# The interface of a minibinder with a TetR/AcrR family protein

The target is a TetR/AcrR family transcriptional regulator C-terminal domain-containing protein: MIERNCVMAPVPYDADRDLKAQLVDALEQSVIVITDKETLGLNRMVNAELLRDLDRAQAFYAELTTHNYPITQLIAGAMEAGTMRKADPSYAASQLLGLVKTFFFWPVYLLGERQDTSGIMEDCVNMFLSHYAADKEAAQ

The starting design is a 64-residue minibinder: LIHFDFKDGKLNEILTDFAKKWMEQNPELLGVSSVDELSKEEFEKYVEYFKNLIFYSFLTFAGP

Predicted starting complex, target first:
Amino acid sequence: MIERNCVMAPVPYDADRDLKAQLVDALEQSVIVITDKETLGLNRMVNAELLRDLDRAQAFYAELTTHNYPITQLIAGAMEAGTMRKADPSYAASQLLGLVKTFFFWPVYLLGERQDTSGIMEDCVNMFLSHYAADKEAAQ
Amino acid sequence: LIHFDFKDGKLNEILTDFAKKWMEQNPELLGVSSVDELSKEEFEKYVEYFKNLIFYSFLTFAGP
């Protein structure tokens, strides 16, 4: 049994919960796991090696990109339920993660800076849902 | 915690190599002075743990 518990469970859509709340909860759990001090150190060691070894980097990322982001299942479920307009769930997940990485990952990863992020996750999700909310499609 | 089932191949080799290197450089994280103090079962458990942690961290945030 691994002593340190990493939250990597699938993130299924729950039709009985508010979509924004689910997205925020899932993303905040991912941030907690990924920005743990020891996890950042491990990630920095790996990235430093990959930047110096193009063959290893190409092999690593070719295989990595065949997998879905952990949040993709949640997004796909919301699209299937009609709570989000239908689109490519993996593409939508990558857009959302890009927004989140800017505020919750890169500052601590590159600079060691832990910022006050109050309200920022909600803003990222609001921006994402302003594009993907089903109500715009229904109005047409 | 989801345990990814890495197939034999280049990704598994790369992840295994990195996991072992991390452990060799940081034995204090495992409660030992050297990875040589770990039983085979403990060593293999930690290798699998760190393989999954690397993969998850890159899949989520640090990848392209």
């Amino acid at each position: 049994m691994i002593e340190r518990n990493c939250v990597m469970a699938p993130v299924p859509y729950d039709a009985d919960r508010d979509l924004k709340a689910q997205l925020v909860d899932a993303l905040e759990q991912s941030v907690i796991v990924i920005t743990d001090k020891e996890t950042l150190g491990l990630n920095r060691m790996v990235n430093a090696e990959l930047l110096r070894d193009l063959d290893r980097a190409q092999a690593f990322y070719a295989e990595l990109t065949t997998h879905n982001y952990p949040i993709t299942q949640l997004i796909a479920g919301a699209m299937e339920a009609g709570t989000m307009r239908k689109a490519d769930p993996s593409y939508a997940a990558s857009q959302l993660l890009g927004l989140v990485k800017t505020f919750f990952f890169w500052p601590v990863y590159l600079l060691g800076e832990r910022q006050d992020t109050s309200g920022i996750m909600e803003d990222c999700v609001n921006m994402f849902l302003s594009h993907y909310a089903a109500d715009k499609e229904a109005a047409q | 915690l989801i345990h990814f089932d890495f197939k034999d191949g280049k990704l598994n080799e790369i992840l295994t190599d990195f996991a072992k290197k991390w452990m060799e450089q940081n034995p204090e994280l495992l409660g030992v002075s050297s990875v040589d103090e770990l039983s085979k079962e403990e060593f293999e458990k930690y290798v699998e743990y760190f393989k999954n942690l690397i993969f998850y961290s890159f899949l989520t945030f640090a990848g392209p």

The site is largely helical. The binder's first helix lies along target M45, V46 and F60, with salt bridges to E49 and R56. Its second helix runs past target N43, L64 and H67 to a hydrophobic patch around I34 and F105. All structures and effects on binding described here are computational predictions, not measurements.

## The two helices and the chain ends

In the L1->F, L11->N mutant, predicted recognition of the target is poorer than in the starting design. Binder F1 settles against target M8, while N11 stays beside target F60 and E63 and hydrogen bonds to the backbone of A59 and F60. Binder I14, however, loses its packing against those last two residues, so the new bonds may not repay the lost hydrophobic contact.

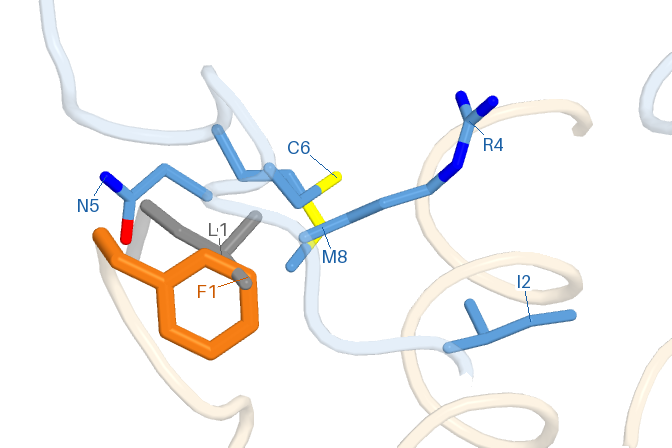
L1->F near target N5, C6 and M8, with the old side chain gray, the new one orange and target residues blue. The close-ups each come from a single predicted structure, whose polar contacts are dashed; the description keeps to bonds found in a majority of the models.

When F18->H, I54->V and L59->F are introduced, predicted binding declines sharply. Originally, binder F18 and I54 both cover target V46, and L59 lies against target L64, H67, N68 and P70. The mutant cannot be placed reliably on the target, so there are no new contacts to explain the decline.

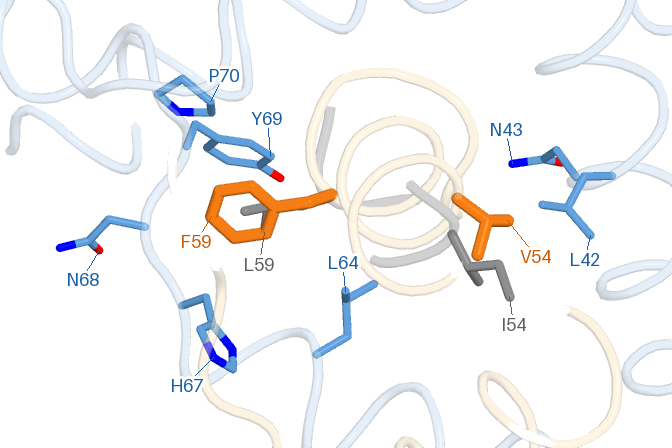
L59->F and I54->V, with target L42, L64, H67 and P70.

The K10->R, F58->Y mutant is expected to bind about as well as the starting design. Binder Y58 retains most of the ring's packing and adds hydrogen bonds to target N43 and N47, while R10 only grazes target A59. Packing lost at binder I54, Y56 and L59 may offset the added bonds.

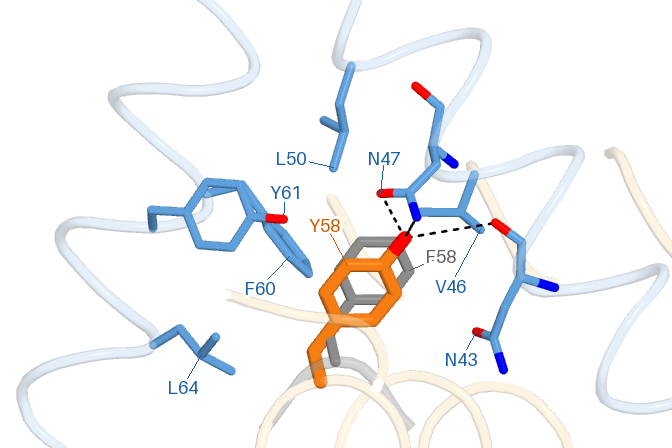
F58->Y among target N43, N47, F60 and Y61.

With Q25->E and G63->S, modelled recognition is essentially unchanged. Binder residue 25 only brushes target M45 in either form. S63 gives up the glycine's backbone hydrogen bond to target K101, apparently at little cost.

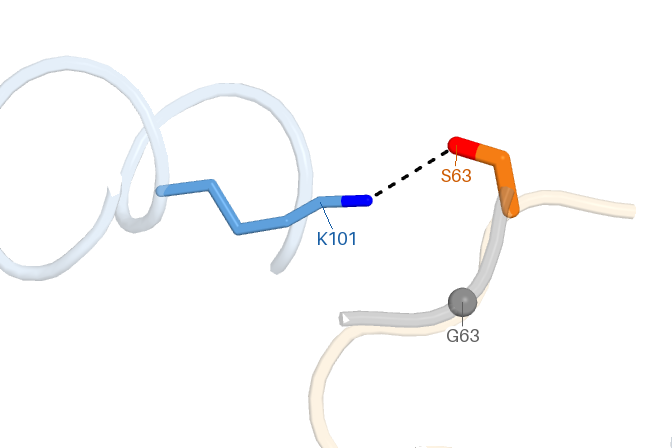
G63->S beside target K101, with the old binder laid onto the new pose.

When I2->T, L15->Y and K21->N are introduced, computed binding declines. Binder Y15 adds a hydrogen bond to the backbone of target F60, but T2 leaves target P10, and the short, neutral N21 loses the salt bridge to target E49. That charge pair is a plausible cause, though it is not tested alone.

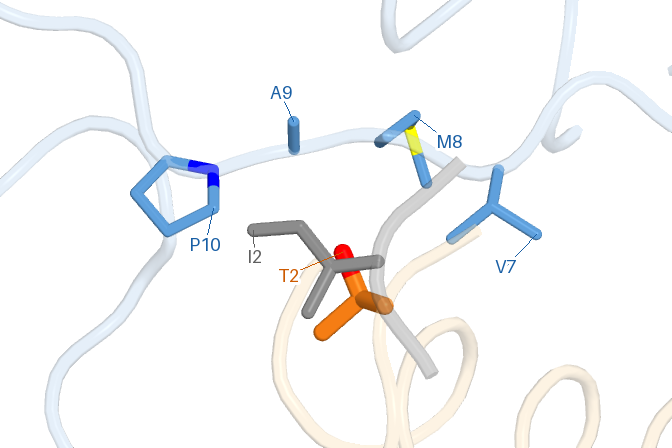
I2->T beside target V7, M8, A9 and P10.

The L1->I, L15->I mutant is predicted to bind much as the starting design does. Binder residue 1 remains peripheral, and I15 preserves the contact with target F60, which seems to accept either aliphatic isomer.

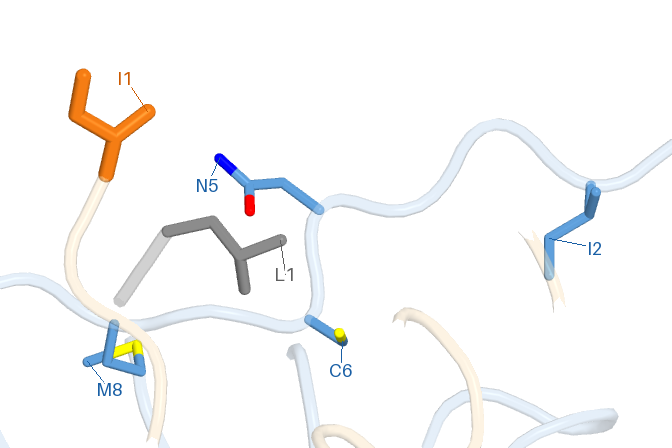
L1->I near target I2, N5, C6 and M8.

In the L1->A, Y49->F mutant, predicted recognition is again about equal. Binder A1 makes only glancing contact, and the ring at 49, without its hydroxyl, shifts from target R4 to target I2. The starting design remains the best design so far.

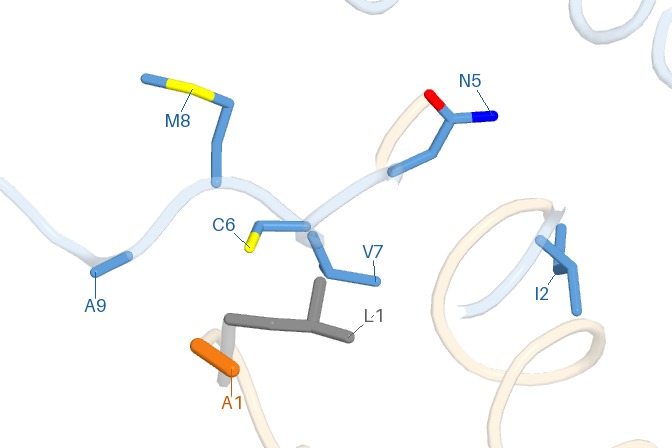
L1->A near target V7, M8 and A9.

## The surface around target L42, N43 and V46

When F18->W, F50->Y and F58->H are introduced, predicted binding improves, and all three mutations are carried forward. Binder H58 keeps contact with target V46, F60 and L64 and hydrogen bonds to N43 and Y61, which phenylalanine cannot do. Binder W18 reaches target F60, while residue 50 still only skims target L42. A compact polar ring may suit this partly polar pocket better than the larger tyrosine tried earlier, but its contribution is not isolated.

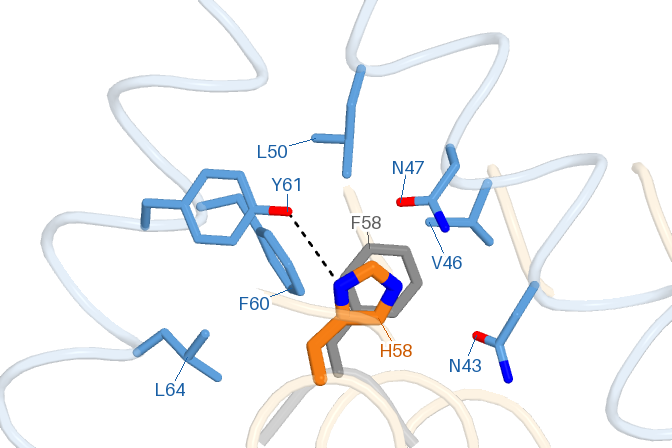
F58->H among target N43, V46, F60 and Y61.

The W22->L, L29->K mutant is expected to bind far less avidly than the best design so far. Binder L22 retains target L42 and M45 but no longer reaches G41. Binder K29 loses the leucine's contact with target E38 and forms no stable salt bridge, despite the opposite charges. Either loss of nonpolar coverage could be responsible.

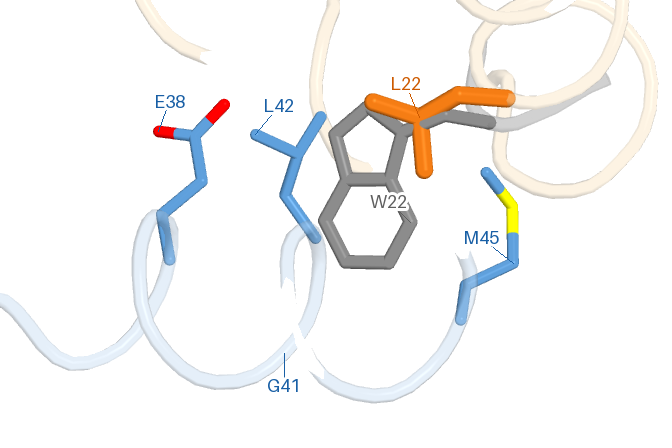
W22->L beside target G41, L42 and M45.

In the K10->F, W18->I, S57->V mutant, modelled recognition is poorer. Binder F10 gains contact with target D55 and R56, but I18 no longer reaches target L50 or F60. Binder V57 trades the serine's hydrogen bond to target N43 for packing against I34 and T39, possibly leaving the target's amide less well satisfied.

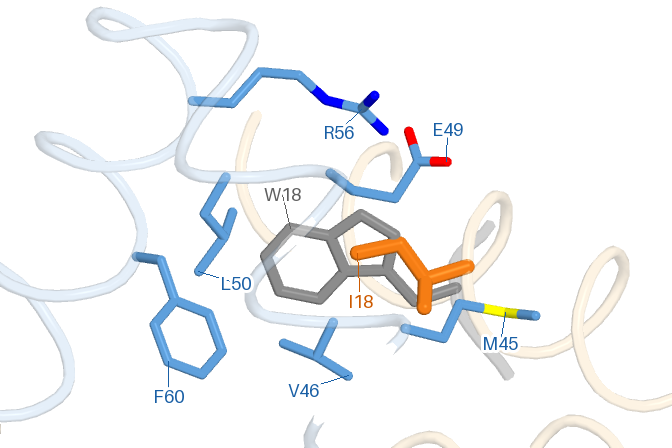
W18->I among target M45, V46, E49, L50 and F60.

## The rim at target L64 and H67

When L1->Q and F55->H are introduced into the best design so far, predicted binding improves, and both are kept. Binder H55 stays against target L64 and turns simple packing with H67 into a hydrogen bond, which may suit this junction of helix and loop. Binder Q1 also rests on target V7, and I14 regains target A59 and F60, so the gain may have several sources.

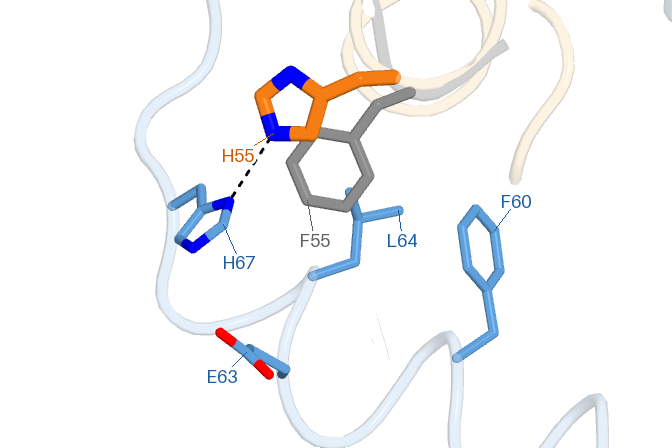
F55->H beside target F60, L64 and H67.

The W18->L, L59->R mutant is expected to bind more avidly still, and becomes the best design so far. The long aliphatic stem of binder R59 can stand in for leucine: contact with target L64, H67 and Y69 persists, and a hydrogen bond to the H67 backbone is added. Binder L18 covers less than tryptophan, touching only target V46 and E49. Since leucine accompanies a gain and isoleucine a loss, each alongside other mutations, size alone does not explain position 18.

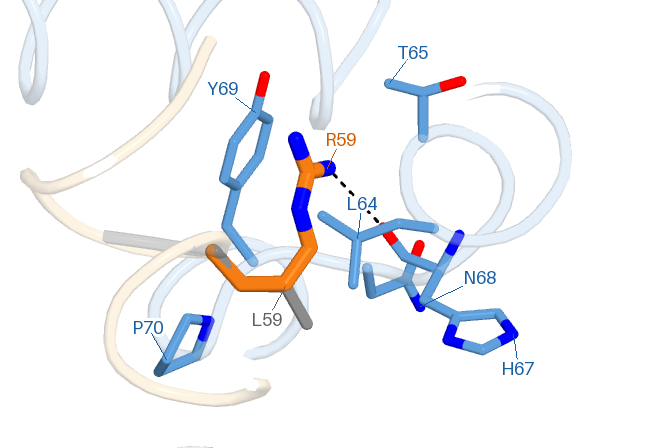
L59->R beside target L64, H67 and Y69.

With H55->Y and G63->E, computed recognition is poorer than in the best design so far. Binder Y55 keeps the histidine's packing and its hydrogen bond to target H67. Binder E63 retains the backbone bond to target K101 and adds contact with Y61. Although binder I54 loses target F60, the contacts do not clearly explain the decline.

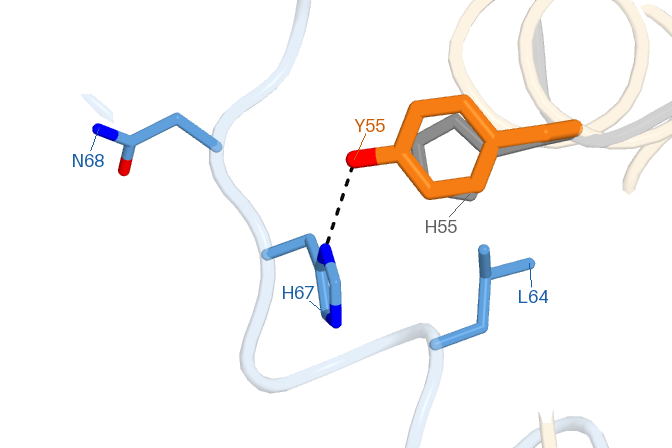
H55->Y beside target L64, H67 and N68.

## The surface around target S30, I34 and E38

When Q1->N, L53->S and F61->V are introduced, predicted binding falls steeply. Binder S53 scarcely reaches target M8, T39 and L42, which leucine covers. Binder V61 keeps target I34, K101 and F105 but loses S30, V31, L97 and V100. Binder Q1 has little contact to lose, so shrinking the two hydrophobic side chains is the likelier cause.

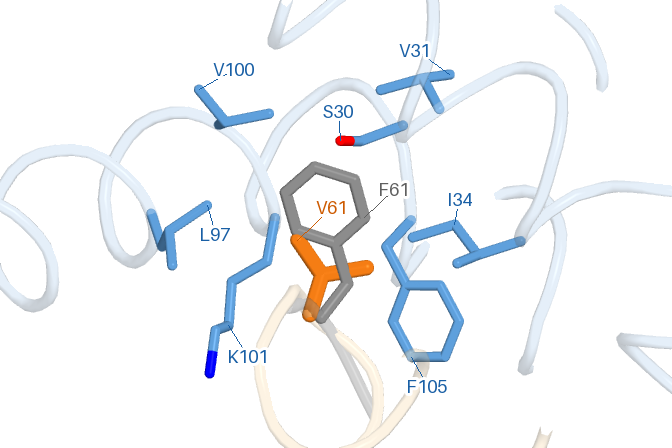
F61->V among target V31, I34, L97, V100 and F105.

The K10->L, L29->F mutant is expected to bind about as well as the best design so far, and is not kept. Binder L10 meets target A59 as lysine does. Binder F29 preserves contact with target E38 and adds a backbone hydrogen bond to R4, with no evident net benefit.

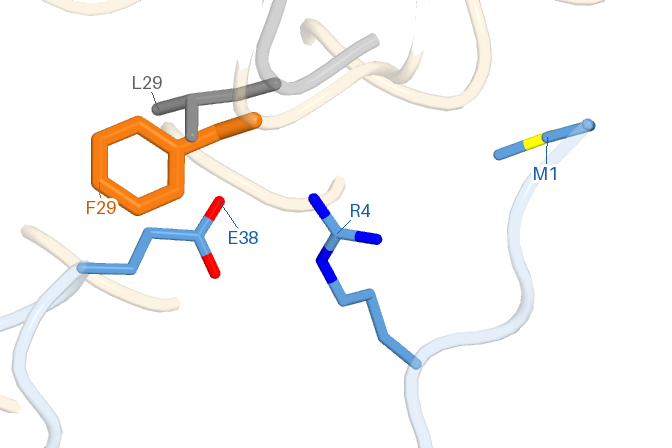
L29->F near target M1, R4 and E38.

In the Y56->E, P64->K mutant, predicted recognition is far poorer. Binder Y56 lies among target M8, V33 and P70 and hydrogen bonds to S30, whereas E56 touches only target V7. Binder K64 also loosens the proline's contact with target Y61. Replacing an aromatic ring with a charge in a largely nonpolar recess probably contributes, though the two mutations are not separated.

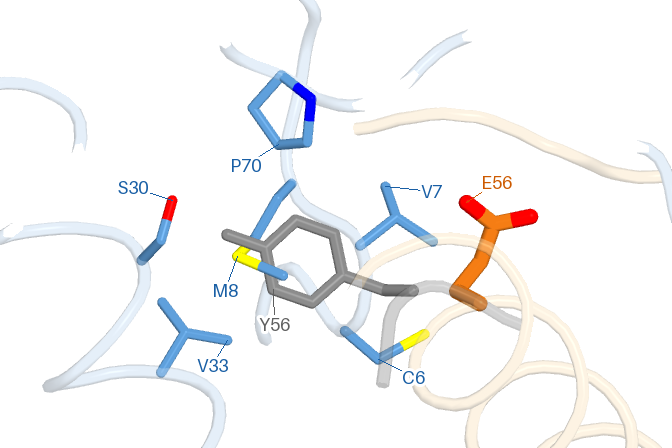
Y56->E among target V7, M8, S30, V33 and P70.

## The interface as a whole

The best design overall carries L1->Q, F18->L, F50->Y, F55->H, F58->H and L59->R, and is predicted to bind far better than the starting design.

Its sequence is: QIHFDFKDGKLNEILTDLAKKWMEQNPELLGVSSVDELSKEEFEKYVEYYKNLIHYSHRTFAGP

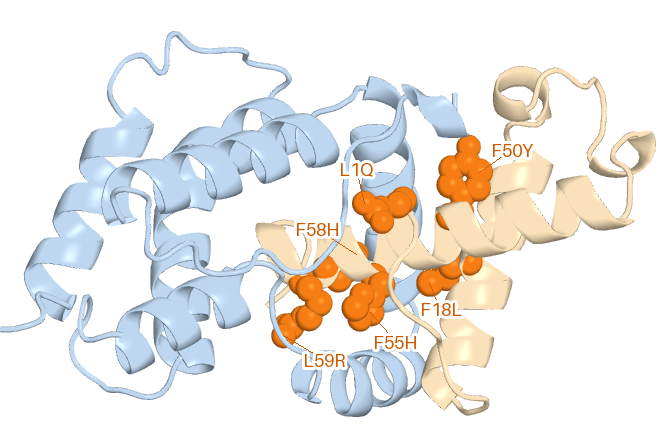
The final complex, with the target pale blue, the binder pale orange and side chains that differ from the start as orange spheres.

The predictions favor large hydrophobic anchors surrounded by well-placed polar groups, although every mutant combines mutations, so individual roles remain inferences. The apparent anchors are binder W22 against target G41, L42 and M45, L53 against target T39 and L42, Y56 beside target S30 and V33, and F61 on the patch around target I34 and F105. A nonpolar leucine or phenylalanine suits binder position 29.

The favored polar groups are binder S57 and H58 facing target N43, with H58 also bonding to target Y61, and binder H55 and R59 facing target H67. On the first helix, D17 and K21 pair with target R56 and E49, while aliphatic residues at 11, 14 and 15 cover target F60, and leucine suffices at 18. Binder positions 1, 10, 25 and 49 appear more permissive.

The predictions argue against shrinking the anchors, placing a charge at binder position 29 or 56, or giving up the salt bridge to target E49. An extra hydrogen bond is no guarantee of improvement, and looks most useful where the surrounding packing is largely preserved.